The target is a Bacteroidota protein annotated as a nicotinic acid mononucleotide adenyltransferase, and the sequence used may be a single domain of it. Its binding site lies mostly on β-strands and mixes aromatic and aliphatic side chains with charged ones. The binder is a 122-residue nanobody, and both chains are numbered sequentially rather than by an antibody scheme.

Target sequence: MKTMINLVVVGFLMAFGAQAQSTSVYEKVGDQIKVTRYFENSDQVKEVGFFKDGKSHGQWTEYSASGEIRVEATYVEGKKEGAWFVWSDDRKTLHEVNYQANSIANHREWSLAQENLRVEK

Starting nanobody: QVQLQESGGGLVQAGGSLRLSCAASGRTSSDFVMGWFRQAPGKEREFVAAVDWDGGSTYNADSVKGRFTISRDNAKNTVSLQMNSLKPEDTAVYYCAADWAPLIGLGDYSYWGQGTQVTVSS

A model of the two together, with the target as the first chain:
Amino acid sequence: MKTMINLVVVGFLMAFGAQAQSTSVYEKVGDQIKVTRYFENSDQVKEVGFFKDGKSHGQWTEYSASGEIRVEATYVEGKKEGAWFVWSDDRKTLHEVNYQANSIANHREWSLAQENLRVEK
Amino acid sequence: QVQLQESGGGLVQAGGSLRLSCAASGRTSSDFVMGWFRQAPGKEREFVAAVDWDGGSTYNADSVKGRFTISRDNAKNTVSLQMNSLKPEDTAVYYCAADWAPLIGLGDYSYWGQGTQVTVSS
């Protein structure tokens, strides 16, 4: 039934146009739907991603209000997959979260000043 | 291994208030997005509210906007949901959820609590 939520969002907006035009823009790109979401009352992009067959798919990127990349992510068939890179709020730490179908397989932490691989306990 | 434990549920009269709390333990992070979902009997789980990783950006479902307020205390690894002007339609099991970067309202969070019952009588 998670497909129901995705179908309502994608199907409704595609059928009636962009009712959330102030915060979200949808665009057909091949067999996928690209979404661009903005911070409220702002031209700053908050996230960009894709849907395929009504499910999150492909590359998803989230930005901070100041325009820095916060999250670089991948979905496959609506589930979090692969290596995700997530910046801490102070941007001193980069989290690498490895997903397998929404489950966290492992997590690594990279310090901005470090050149060597570190495994966070 | 992050564990989430909800508390604060119970029976309340319509128009009343409750405050839910969710304590996170284990390998927690202040960089999580944390939120609340709810599921009424016979219905699908639905989004209620979330607070972003910066502790300042919040999101509310339209059905609770203006009545529910989410807040987060990173020092205590807790997130709270203040529920005011409660209606019988708010009756549900409320779940705390956390993840690094979920699609806020989609329910693709990795960590979930066990749930706390909220019952609003007329």
């Amino acid at each position: 039934m998670k497909t129901m939520i995705n179908l309502v969002v994608v199907g409704f907006l595609m059928a009636f146009g962009a009712q959330a035009q102030s915060t979200s823009v949808y665009e057909k790109v091949g067999d996928q739907i690209k979404v661009t979401r903005y911070f409220e009352n702002s031209d700053q992009v908050k996230e960009v991603g894709f849907f395929k067959d009504g499910k999150s798919h492909g590359q998803w990127t989230e930005y901070s209000a100041s325009g820095e990349i916060r999250v670089e992510a991948t979905y496959v068939e609506g589930k979090k997959e692969g290596a995700w890179f997530v910046w801490s709020d102070d941007r001193k730490t980069l989290h690498e979260v490895n997903y397998q179908a929404n489950s966290i397989a492992n997590h690594r932490e990279w310090s901005l000043a470090q050149e060597n691989l570190r495994v966070e306990k | 291994q992050v564990q989430l434990q909800e508390s604060g549920g119970g029976l309340v009269q319509a128009g009343g208030s409750l405050r839910l709390s969710c304590a996170a333990s284990g390998r927690t992070s202040s960089d999580f997005v944390m939120g609340w979902f709810r599921q009424a009997p016979g219905k699908e789980r639905e989004f209620v509210a979330a607070v972003d990783w910066d502790g300042g950006s919040t999101y509310n479902a339209d059905s609770v906007k203006g009545r529910f307020t989410i807040s987060r205390d990173n020092a205590k690894n807790t997130v709270s949901l203040q529920m005011n002007s409660l209606k019988p339609e708010d009756t549900a099991v409320y779940y705390c959820a956390a993840d690094w970067a979920p699609l806020i309202g989609l329910g693709d969070y990795s960590y979930w609590g066990q749930g706390t019952q909220v019952t609003v009588s007329s």

All structures and all effects on binding described here are computed, not measured. At the outset, the nanobody's CDR3 lies across target residues including Trp60, Trp84 and His95, while CDR1 and CDR2 reach neighbouring positions. Each round alters the working design, the best so far, and is judged against it.

The first round changes Ser57 to Met in CDR2, where the serine has no lasting contact with the target. The modelled interface improves, and Met57 is kept. The methionine finds no stable partner either, but the pose shifts and binder Asp52 no longer lies close to target Glu62. Relief of that repulsion may explain the gain.

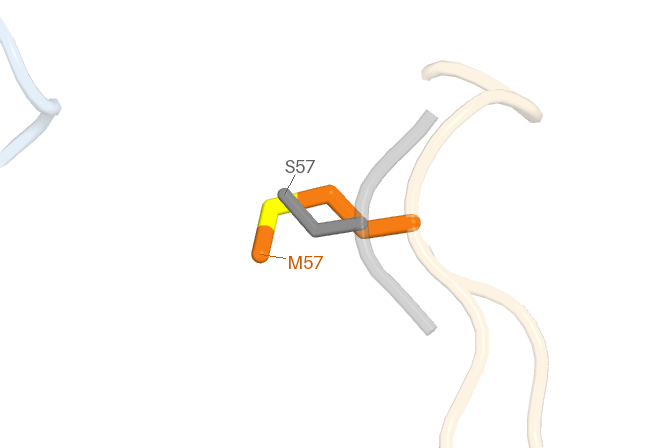
Ser57 to Met, with no target residue near enough to draw; close-ups show old side chains in gray, new ones in orange and target residues in blue. These views use one predicted model apiece and draw its polar contacts as dashes; a bond that most other predictions lack is treated as absent in the text.

Round two combines Val33 to Thr in CDR1 with Leu103 to Phe, Ile104 to Ser and Gly105 to Asp in CDR3. Only Leu103 had steady partners, target Trp60 and Tyr75. The set is predicted to stabilize the complex, and all four enter the working design. In a shifted pose, Phe103 nestles among target Glu47, Trp60, Thr61, Glu62, Val71, Ala73, Tyr75 and Trp84, and Ser104 meets Trp60, while Thr33 and Asp105 stay unengaged. Binder Arg27 and Asp52 gain salt bridges to target Glu109 and Lys46, respectively. The ring plausibly suits this aromatic pocket, but the round cannot apportion credit.

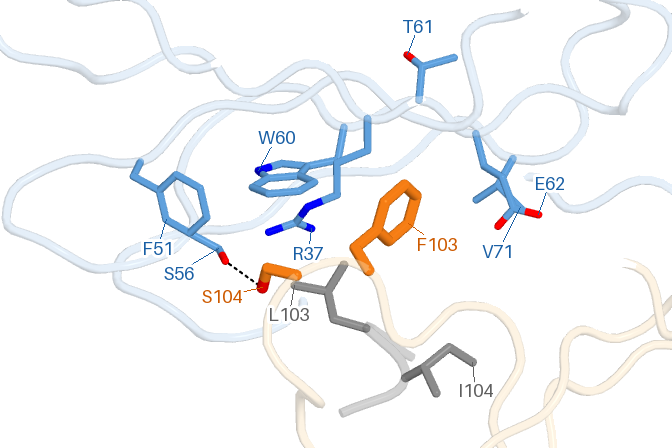
Leu103 to Phe and Ile104 to Ser, with target residues including Arg37, Trp60, Glu62 and Val71.

Next, Phe103 to Glu puts an acid in place of the ring in that pocket. The modelled interface deteriorates sharply. The nanobody moves, Glu103 holds no steady contact, and binder Ala101 leaves target Val71. Losing the ring's packing is the likely cost, perhaps compounded by repulsion from target Glu47 and Glu62.

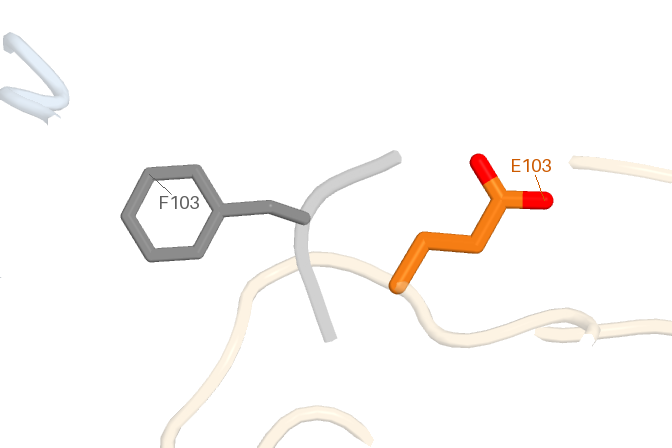
Phe103 to Glu, with the earlier binder overlaid on the new pose and no target residue within drawing range.

In round four, Asp99 to Gly removes a CDR3 side chain that forms a salt bridge with target Lys80. This is predicted to destabilize the complex severely, and no reliable binding arrangement emerges. The lost charge pair and the flexibility that glycine gives the loop could both contribute.

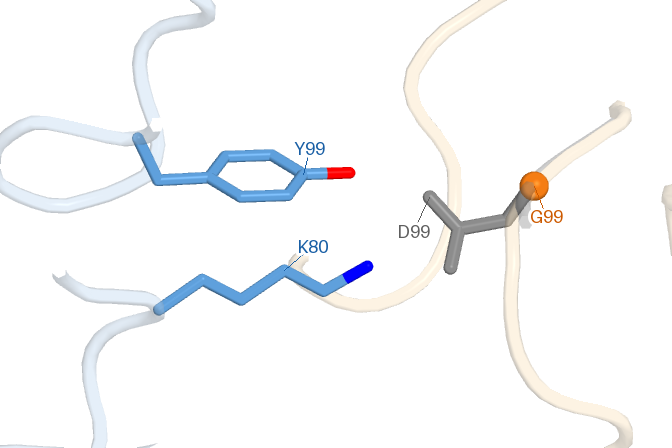
Asp99 to Gly, overlaid on the earlier design's pose, with target Lys80 and Tyr99.

Ser110 to Gln follows, at a CDR3 position that now only grazes target Tyr99 and Ile104. Here the modelled interface improves, and Gln110 joins the working design. The longer side chain rests against target Ile104, and binder Ser104 gains a hydrogen bond to target Glu47. Glutamine's extra reach probably closes a gap that serine leaves.

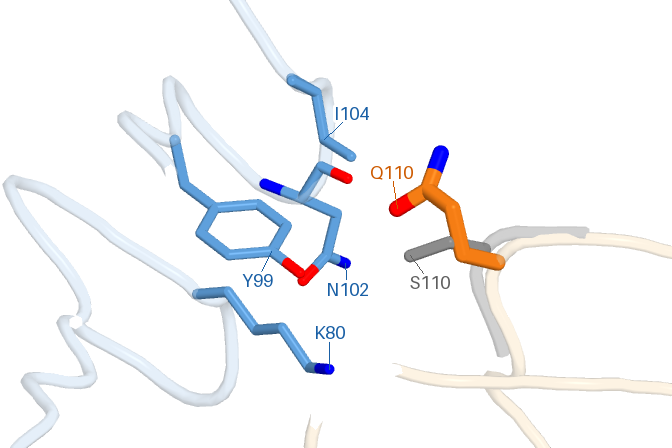
Ser110 to Gln, with target Lys80, Tyr99, Asn102 and Ile104.

Round six changes Trp100 to Ile in CDR3. The tryptophan covers target Val86, His95, Val97 and His107, and its backbone hydrogen-bonds to Arg70. A large destabilization of the complex is predicted. Ile100 retains only Val86 and His95, and the altered pose separates target Lys46 from binder Asp52 and from Met57, which had come to rest on it. Binder Asp105 gains a salt bridge to target Arg37, but this evidently cannot replace the broad indole surface.

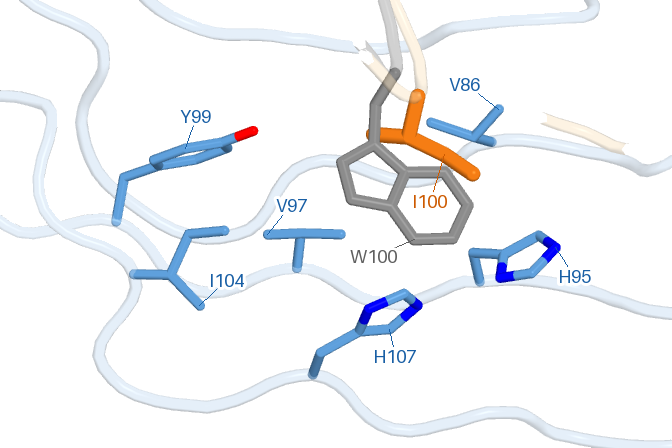
Trp100 to Ile, with target residues including Val86, His95, Val97 and His107.

In CDR1, Asp31 to Ile replaces a residue that lies against target His95 and bonds to Arg70 through its backbone. The substitution is predicted to destabilize the complex greatly, leaving no dependable pose. A backbone bond could in principle survive, so the contacts offer only part of an explanation. A branched, nonpolar group may fit poorly in these polar surroundings.

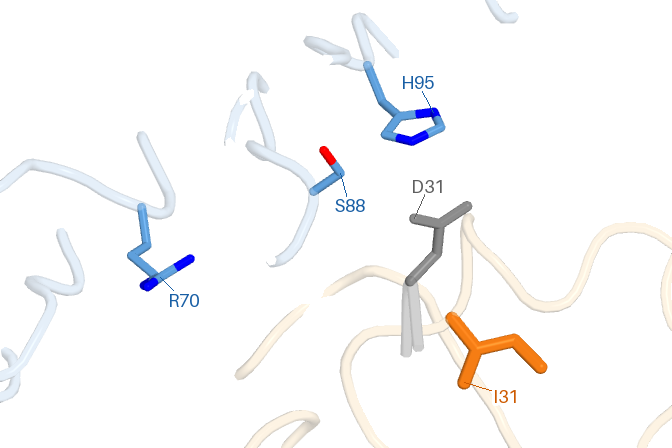
Asp31 to Ile, with target Arg70, Ser88 and His95.

Round eight tries Trp100 to Leu, again replacing the indole that spans the target's valines and histidines. The modelled interface deteriorates, though less than with isoleucine. The pose changes, Leu100 touches only His95, and binder Asp52 again approaches target Glu62. Hydrophobicity without breadth seems insufficient here; the contacts do not show why leucine is the milder loss.

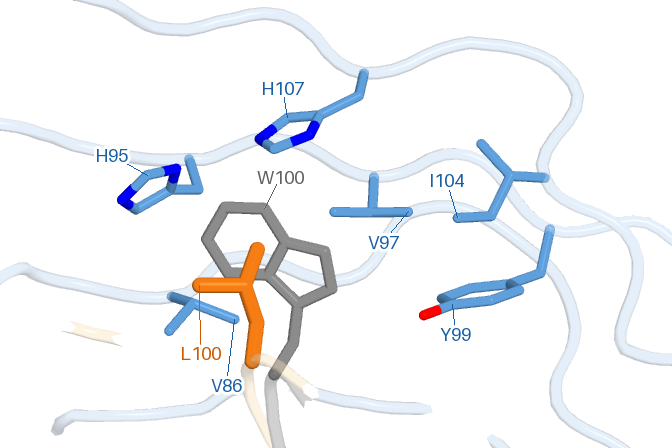
Trp100 to Leu, with target residues including Val86, His95, Val97 and His107.

Tyr59 to Lys alters a CDR2 residue that only brushes target Lys46. The complex is predicted to be far less stable. Lys59 finds no partner, and as the nanobody shifts, binder Trp53 loses its hydrogen bond to target Glu62 and its contact with Asp89, while binder Asp31 loses its bond to Arg70. A positive charge near Lys46 may be repelled, disturbing contacts well beyond its own.

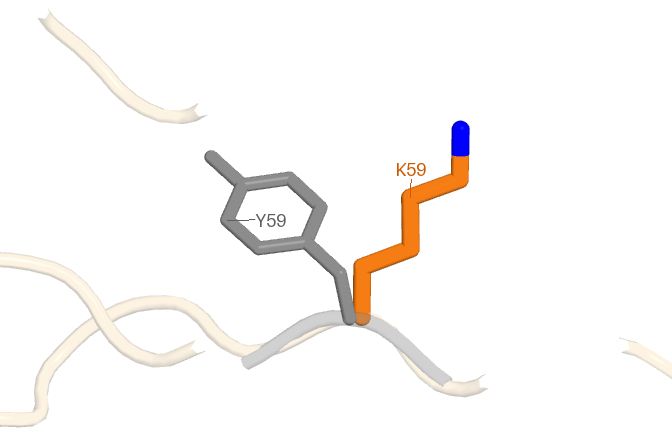
Tyr59 to Lys, with the earlier binder overlaid on the new pose and no target residue close enough to show.

Round ten substitutes binder Ser104 with Lys, removing a hydroxyl from a residue that hydrogen-bonds to target Arg37 and Glu47. The modelled interface deteriorates markedly. In the resulting pose Lys104 has no lasting contact, and binder Met57 leaves target Lys46. A small hydroxyl can both donate and accept hydrogen bonds, whereas lysine is probably too long and may be repelled by Arg37.

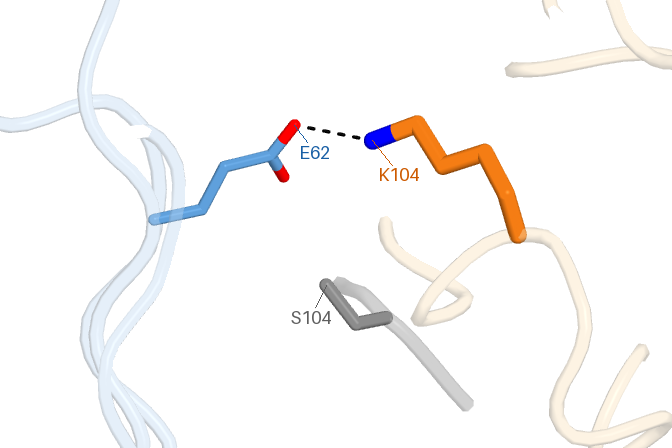
Ser104 to Lys, with the earlier binder overlaid on the new pose, and target Glu62.

Ala101 to Thr enlarges a CDR3 residue that sits against target Val71 and Trp84, its backbone bonded to Lys80. The prediction is a strong destabilization of the complex. Thr101 keeps Val71 and adds a hydrogen bond to Glu62, but loses Trp84 and Lys80, and binder Asp54 now lies near the like-charged target Asp89. The space appears to suit a methyl group better than a branched, polar one.

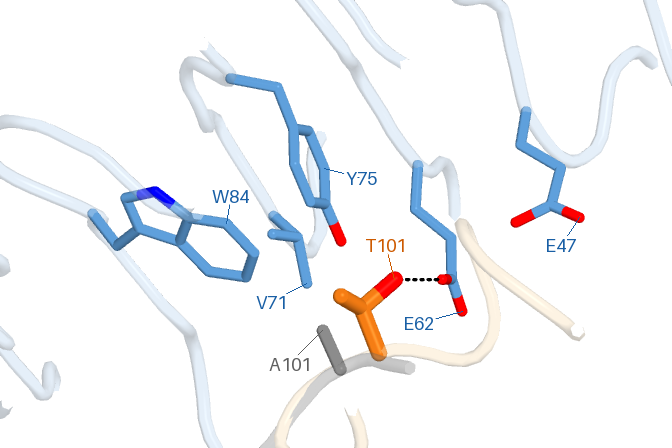
Ala101 to Thr, with target residues including Glu62, Val71 and Trp84.

Round twelve changes Phe103 to Leu, restoring the starting residue in the pocket lined by target Trp60, Tyr75 and Trp84. The modelled interface deteriorates steeply. With the pose displaced, Leu103 merely skims Glu47 and Glu62, and binder Ala101 loses its bond to Lys80. This isolates one substitution from round two and shows that the working design depends on the phenylalanine, probably for its size and flat ring.

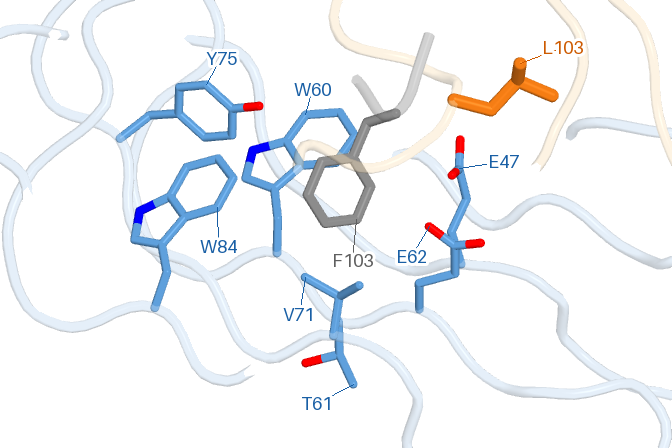
Phe103 to Leu, with target residues including Glu47, Trp60, Glu62, Tyr75 and Trp84.

Round thirteen combines Asp52 to Asn, Trp100 to Leu, Ala101 to Pro and Pro102 to Arg. On the target, Asp52 pairs with Lys46, Trp100 covers the valine and histidine patch, Ala101 meets Val71, Trp84 and Lys80, and Pro102 lightly touches Tyr75 and Lys80. Together the substitutions are predicted to destabilize the complex profoundly, and no pose can be trusted. Leu100 alone was less damaging, so the others probably add to the loss, but their shares cannot be separated.

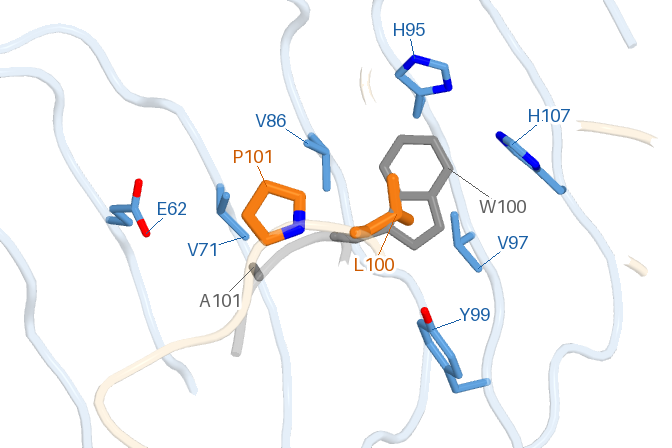
Trp100 to Leu and Ala101 to Pro, with target residues including Val71, Val86, His95 and Val97.

Arg27 to Lys keeps the charge of a CDR1 residue that hydrogen-bonds to target His107 and forms a salt bridge with Glu109. The modelled interface deteriorates. Lys27 holds neither partner, and binder Asp52 and Asp54 come close to target Glu62 and Asp89, respectively. Arginine's longer reach and forked guanidinium group probably matter beyond its charge.

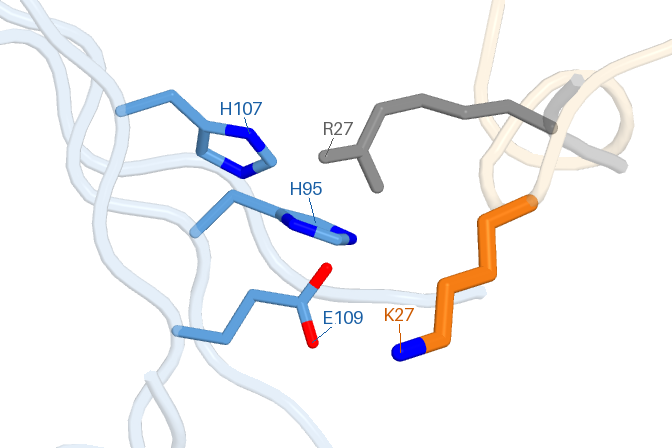
Arg27 to Lys, with target His95, His107 and Glu109.

In round fifteen, Trp100 to Pro replaces the residue that contacts target Arg70, Val86, His95, Val97 and His107. A severe destabilization is predicted, with no credible arrangement of the complex. Like the other replacements here, proline lacks the indole's breadth, and it may also distort the loop's backbone.

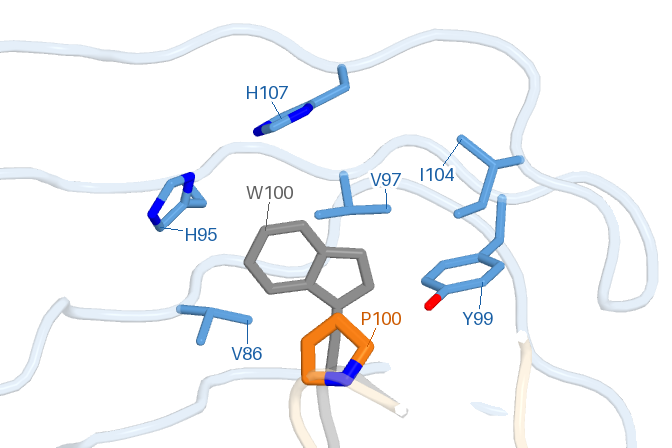
Trp100 to Pro, overlaid on the earlier design's pose, with target residues including Val86, His95, Val97 and His107.

Pro102 to Leu changes a CDR3 residue in only slight contact with target Tyr75 and Lys80. The modelled interface deteriorates greatly. The nanobody repositions, Leu102 just reaches Glu47 and Glu62, and neighbouring Ala101 loses target Lys80 and Trp84. Proline's value probably lies in holding the loop's shape.

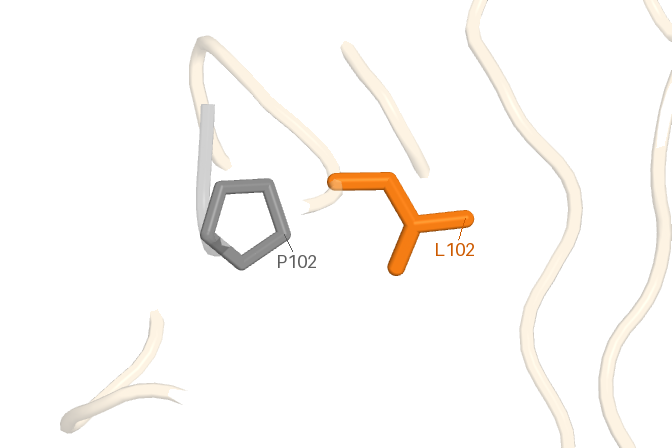
Pro102 to Leu, with the earlier binder overlaid on the new pose and no target residue near enough to appear.

Round seventeen changes Phe103 to Arg, putting a positive charge where the ring meets the aromatic pocket and target Glu47 and Glu62. This is predicted to destabilize the complex heavily. Arg103 keeps only Trp60 in a shifted pose, and binder Trp53, Ala101 and Ser104 each lose a hydrogen bond. Since acidic, basic and aliphatic replacements all fare badly, aromatic fit seems to matter more than charge.

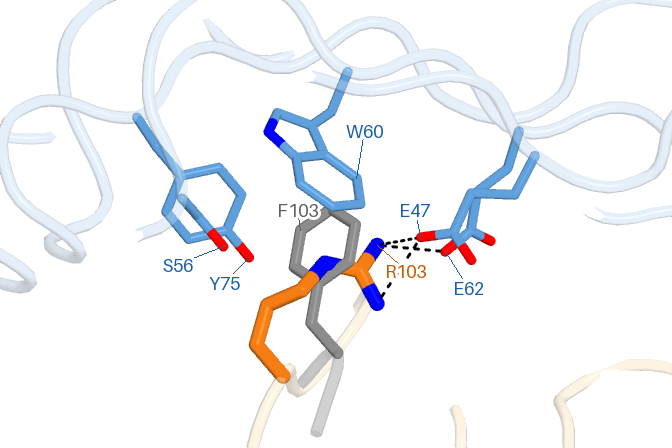
Phe103 to Arg, with the earlier binder overlaid on the new pose, and target residues including Glu47, Trp60, Glu62 and Tyr75.

The best design overall is that of round five, carrying Thr33, Met57, Phe103, Ser104, Asp105 and Gln110. Its modelled interface is far better than the starting one and is predicted with confidence.

Final nanobody: QVQLQESGGGLVQAGGSLRLSCAASGRTSSDFTMGWFRQAPGKEREFVAAVDWDGGMTYNADSVKGRFTISRDNAKNTVSLQMNSLKPEDTAVYYCAADWAPFSDLGDYQYWGQGTQVTVSS

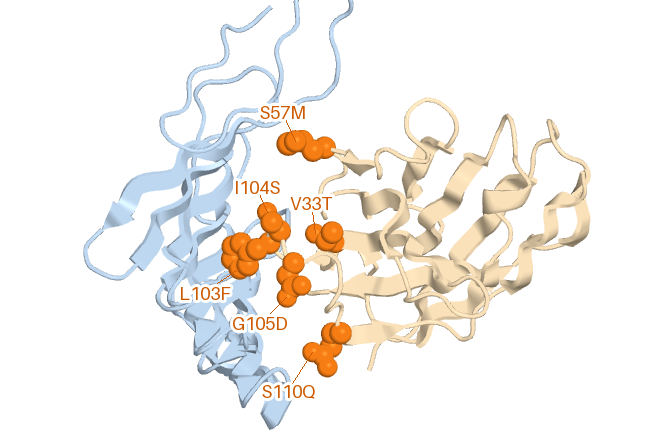
The whole final complex, with the target in pale blue, the binder in pale orange and side chains that differ from the start as orange spheres.

The predictions favor a binder that brings two large aromatic side chains to this target: Phe103 in the pocket of target Trp60, Tyr75 and Trp84, and Trp100 across target Val86, His95, Val97 and His107. Between them, the loop does best with a small Ala101 and a rigid Pro102. Around this core, the models prefer binder Asp99 opposite target Lys80, Arg27 opposite His107 and Glu109, a small hydroxyl at binder position 104 between target Arg37 and Glu47, and Gln110 reaching target Ile104. Binder Asp31 and Tyr59 are best retained, and Met57 is favored over serine. The predictions argue against shrinking either aromatic anchor, loosening or crowding CDR3, placing lysine near target Lys46 or Arg37, and bringing binder acids close to target Glu62 or Asp89.